The target is the Fe2+/Zn2+ uptake regulation protein of Paenibacillus.

Target sequence: MNPMDTIAQQFTAHNYKLTSQREAIVKVLLDNEKDHLSVEEVYMLVKGSFPQLGLATVYRTLELLCELHIVEKMNFGDGVSRYDLRSEGHDHMHHHLICQSCGKVAEIKDDWLEELEKRLEKEYGFAVTDHRLDFKGNYRICKGSGCKREKDGQPIS

Starting minibinder sequence: MRSPEEVYRNMERMGDAERFQAVRDIIEEGTLEDFVELVRGLATPESIVRFVEALFVAVGVFGGQDPRYLRALRAALRDPRIARAWRELAAQ

All structures and outcomes described here are computed predictions, and none has been verified by measurement.

## Design 1: A17L

The edit modeled first is A17L, in the binder's second helix, and it appears to enhance binding. Alanine reaches only target Y43, whereas leucine also lies against target E40 and M44. The larger nonpolar side chain probably covers surface that the methyl group leaves open. Binder Q21 also gains a hydrogen bond to target E40. This variant becomes the working design.

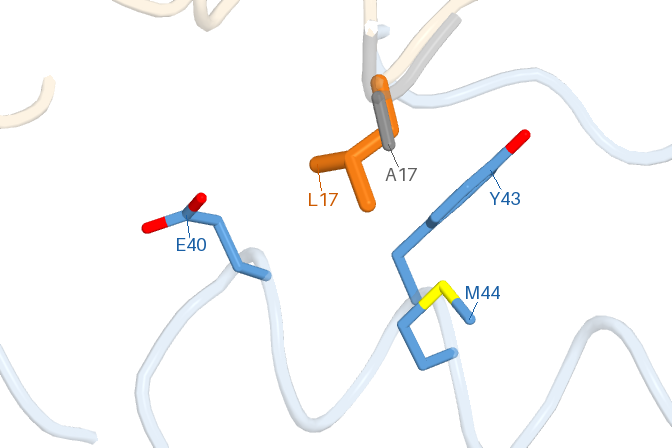
A17L beside target E40, Y43 and M44, with the old side chain in gray, the new one in orange and target residues in blue. In every panel, a dashed line is a polar contact in that particular model; a bond that most other predictions lack is treated as absent in the text.

## Design 2: F56Y

F56Y, in the binder's fourth helix, is expected to improve binding. Both rings rest against target Y59, so the contacts do not explain the gain. Chemically, tyrosine preserves the aromatic surface while adding a hydroxyl capable of hydrogen bonding. The edit is carried forward.

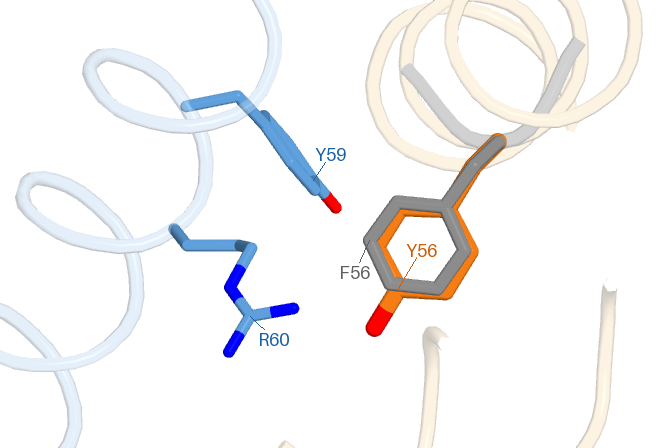
F56Y with target Y59 and R60.

## Design 3: V61E

With V61E, also in helix 4, the binder is predicted to hold the target more firmly. Glutamate keeps valine's contacts with target V39 and Y59 and gives up a backbone hydrogen bond to target S81. It adds a salt bridge to target K73, and both packing and a hydrogen bond with target Y83. The site seems to suit a side chain with a nonpolar stem and a charged tip.

Elsewhere, binder Y56 now lies against target R60 and hydrogen bonds to target E63, while binder A90 gains a backbone hydrogen bond to R60. V61E joins the working design.

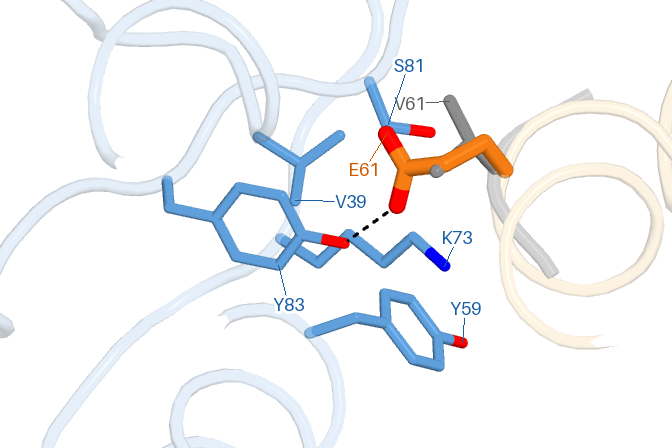
V61E among target V39, Y59, K73, S81 and Y83.

## Design 4: E53V and Y56E

The form carrying E53V and Y56E, both in helix 4, is predicted to perform far worse than the working design. Beforehand, binder E53 touches target A56, and binder Y56 engages target Y59, R60 and E63. The variant cannot be placed reliably, so its contacts are unknown. Replacing the ring with a negative charge near E63 is a plausible cause, but this design does not separate the edits. Neither is kept.

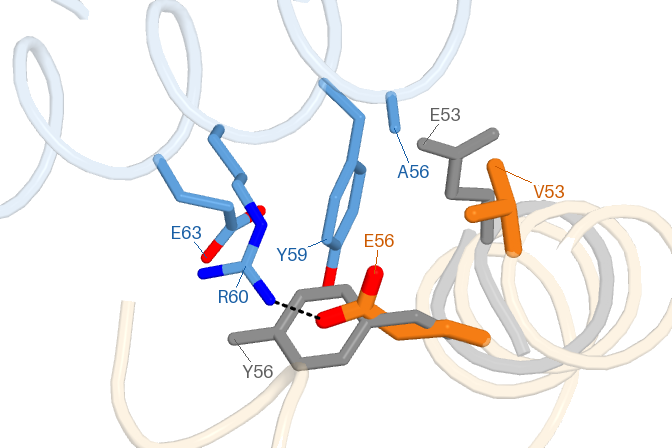
E53V and Y56E with target A56, Y59, R60 and E63.

## Design 5: E61L and F62L

For the helix 4 pair E61L and F62L, predicted binding gets much worse. Binder L61 still meets target V39 and Y59, but cannot form glutamate's polar bonds to target K73 and Y83. Binder L62 loses phenylalanine's faint contact with target G79, and binder Y56 loses its hydrogen bonds to target R60 and E63. Either edit may contribute, and both are set aside.

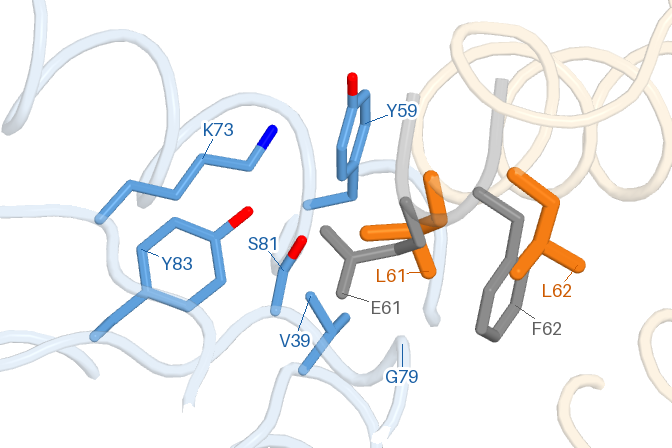
E61L and F62L with target V39, Y59, K73, G79 and Y83.

## Design 6: E53V

Modeled alone, E53V appears to impair binding. The shorter valine only grazes target A56, and binder Y56 loses its hold on target R60, although binder Q21 and R24 gain polar contacts with target E40. Valine's reduced reach or lower helix propensity may be responsible. The loss is smaller than in design 4, suggesting that Y56E adds to the damage there. E53 stays.

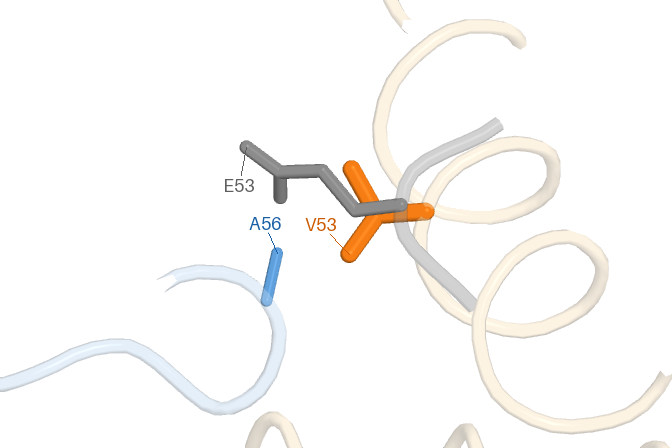
E53V beside target A56.

## Design 7: E61I

E61I is expected to weaken binding. Like leucine, isoleucine retains target V39 and Y59 but forfeits the bonds to target K73 and Y83. Hydrogen bonds from binder Y56 and G60 also disappear, while one forms between binder Q92 and target R60. This single edit suggests that nonpolar contact alone cannot replace the carboxylate, and E61 is retained.

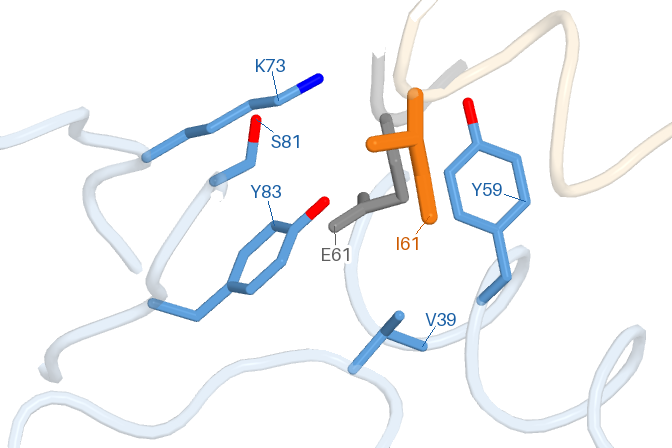
E61I among target V39, Y59, K73, S81 and Y83.

## Design 8: D16Q

With D16Q, in helix 2, the binder is predicted to hold the target much less firmly. Aspartate sits against target Y43 and L55 and hydrogen bonds to the L55 backbone. Glutamine keeps that bond but shifts its packing to target G54. A short, negative side chain may better suit the start of the target helix at L55. Binder L17, Y56 and E61 also lose interactions, and the edit is dropped.

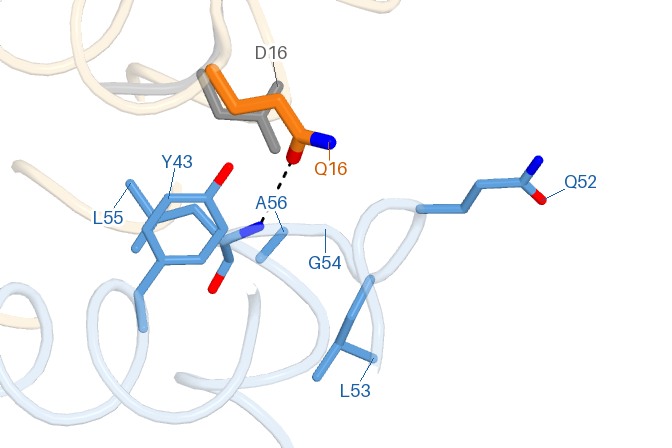
D16Q with target Y43 and the stretch from Q52 to A56.

## Design 9: F62G

Against the target, the F62G form is computed to perform worse than the working design. Phenylalanine only brushes target G79, and glycine makes no lasting contact. Beyond this small change, binder L17 loses target Y43 and L55, and binder E61 loses its salt bridge. The ring may support the binder's own structure, which flexible glycine could loosen. F62 remains.

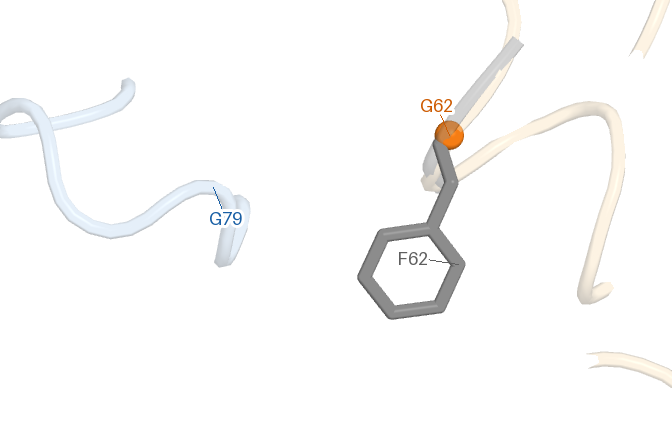
F62G near target G79.

## Design 10: F62I

In the case of F62I, predicted binding gets worse. Isoleucine skims target G79 as phenylalanine does, yet the contact between binder L17 and target L55 is again lost, as is the salt bridge from binder E61. Since a sizable nonpolar replacement also falls short, the ring's shape may matter indirectly. The edit is not adopted.

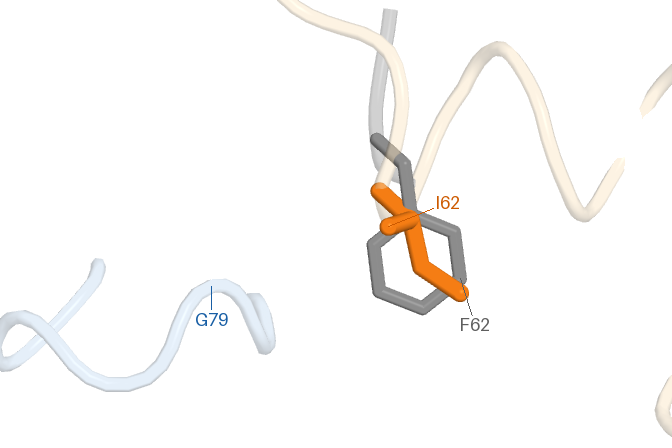
F62I near target G79.

## Design 11: F20R

The edit modeled here is F20R, in helix 2, and it appears to impair binding severely. Phenylalanine lies against target E40 and L55, whereas the arginine variant has no dependable bound arrangement. Arginine could in principle pair with E40, but probably makes a poor cover for nonpolar L55. The working design keeps F20.

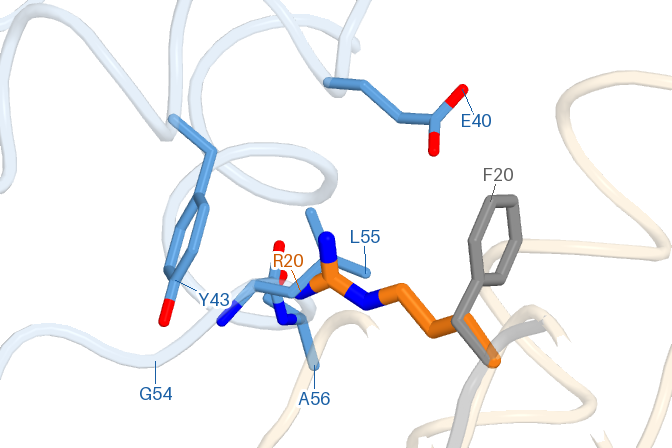
F20R laid onto the earlier design's pose, with target E40, Y43, G54, L55 and A56.

## Design 12: T31S and A90L

T31S, in a binder loop, and A90L, in helix 6, are together expected to leave binding about as it is. Position 31 has no persistent target contact in either form. Position 90 loses its backbone hydrogen bond to target R60, but neighboring binder L89 gains one, which may compensate. Neither edit is carried forward.

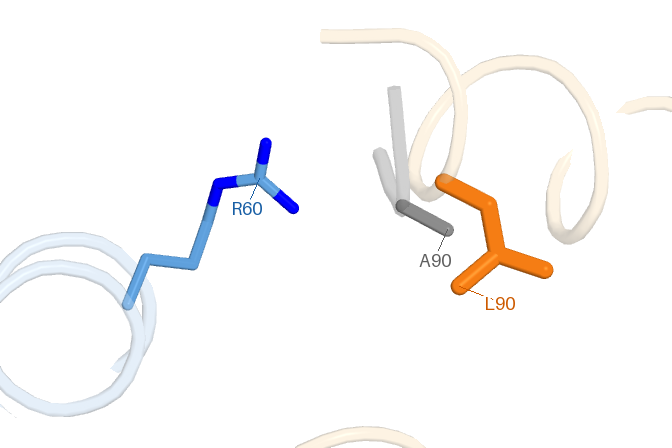
A90L beside target R60.

## Design 13: M11F and A58L

With M11F in helix 1 and A58L in helix 4, the binder is predicted to hold the target about as firmly. Neither position engages the target consistently, before or after. The backbone bond to target R60 again passes from binder residue 90 to L89, apparently at little cost. The working design is unchanged.

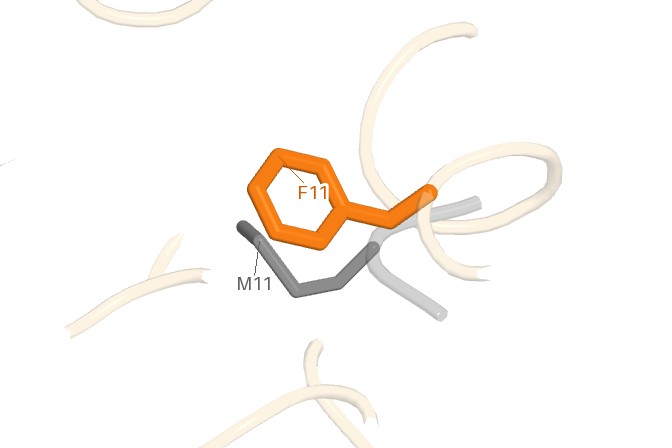
M11F, with no target residue close enough to be drawn.

## Design 14: E61W

The E61W form is predicted to perform far worse than the working design. No reliable complex emerges, so the new contacts cannot be described. Tryptophan lacks the charge that pairs with target K73, and its bulk may not fit among target V39, Y59 and Y83. Glutamate is kept.

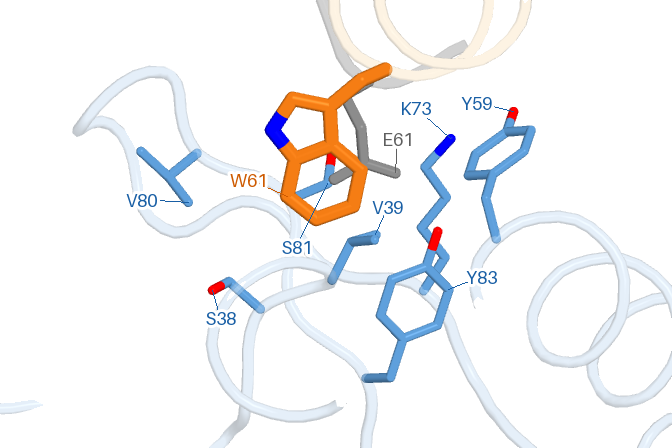
E61W among target residues including V39, Y59, K73 and Y83.

## Design 15: D16A and E53L

When D16A and E53L are combined, predicted binding gets much worse, and the binder's placement becomes uncertain. Alanine cannot make a side-chain hydrogen bond to the backbone of target L55, while leucine removes the charge beside target A56. Other substitutions at each position are unfavorable alone, so both edits may contribute. Neither is retained.

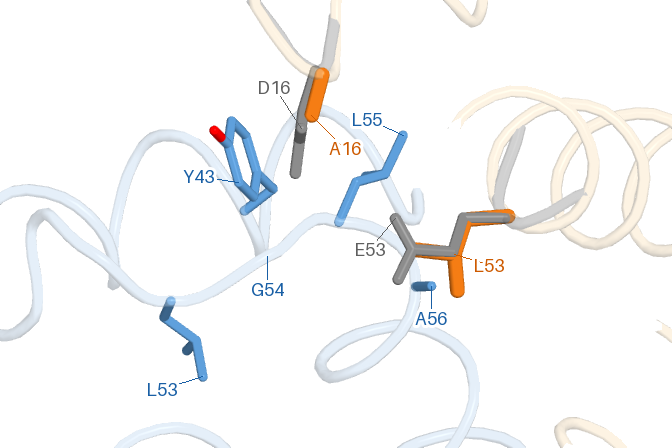
D16A and E53L laid onto the earlier design's pose, with target Y43, L53, G54, L55 and A56.

## Design 16: S3P and Y8V

This design models S3P, in the binder's N-terminal loop, with Y8V, in helix 1, and the pair appears to enhance binding. Neither position makes sustained contact with the target in either form. Binder Y56 gains packing against target E63 but lets go of target R60, and binder E61 loses its salt bridge to target K73. These shifts do not explain the gain, which may arise within the binder's fold and cannot be assigned to either edit. Both enter the working design.

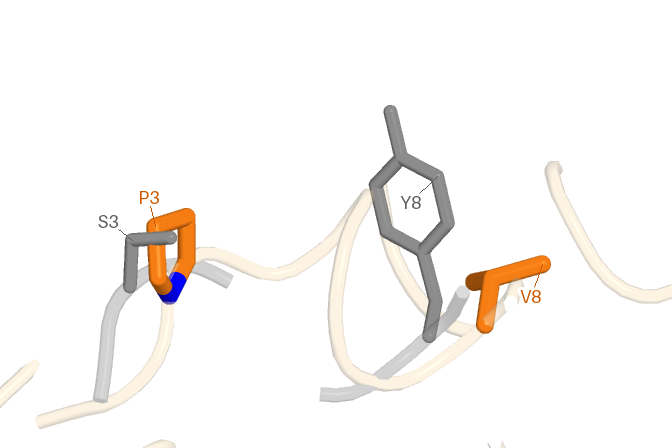
S3P and Y8V, with no target residue close enough to be drawn.

## Design 17: Q21H

Q21H, in helix 2, is expected to leave binding essentially unchanged. Glutamine has no stable target contact in the working design, whereas histidine hydrogen bonds to target E40. The new bond may merely repay the cost of displacing water from both groups. The edit is not kept.

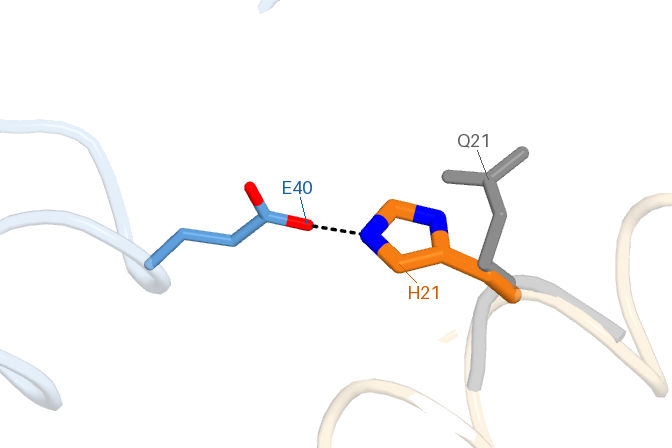
Q21H beside target E40.

## What the predictions favor

Design 16 is the best overall, carrying S3P, Y8V, A17L, F56Y and V61E, and is predicted to bind far better than the starting design.

Final sequence: MRPPEEVVRNMERMGDLERFQAVRDIIEEGTLEDFVELVRGLATPESIVRFVEALYVAVGEFGGQDPRYLRALRAALRDPRIARAWRELAAQ

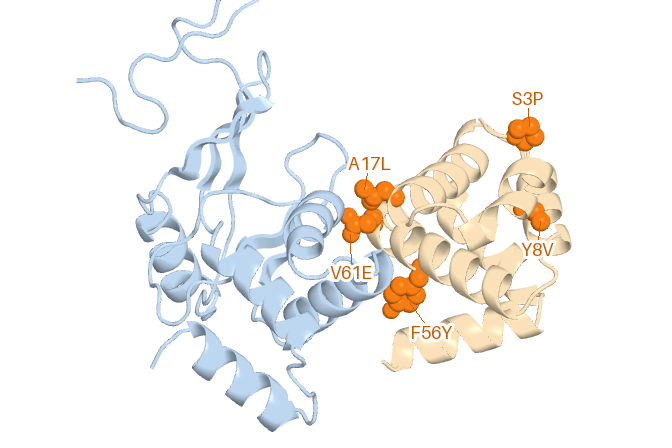
The final complex, with the target in pale blue, the binder in pale orange and side chains that differ from the start as orange spheres.

Binder helices 2 and 4 carry most of the modeled interface. On helix 2, the predictions favor a short acidic residue, D16, at the backbone of target L55, with nonpolar L17 and aromatic F20 covering the patch formed by target E40, Y43, M44 and L55.

On helix 4, they favor E53 beside target A56, a hydroxyl-bearing ring at 56 for target Y59 and E63, and glutamate at 61 for target V39, Y59 and Y83. That glutamate's hydrogen bond to Y83 persists in the best design, while its salt bridge does not. Binder V57 adds nonpolar contact, though it is never varied, and binder G60, A90 and Q92 supply backbone hydrogen bonds. Phenylalanine at 62 and the P3 and V8 pair are preferred despite having little or no target contact.

The predictions argue against glutamine at binder position 16, arginine at 20, valine at 53, nonpolar or bulky residues at 61, glycine or isoleucine at 62, and probably a negative charge at 56.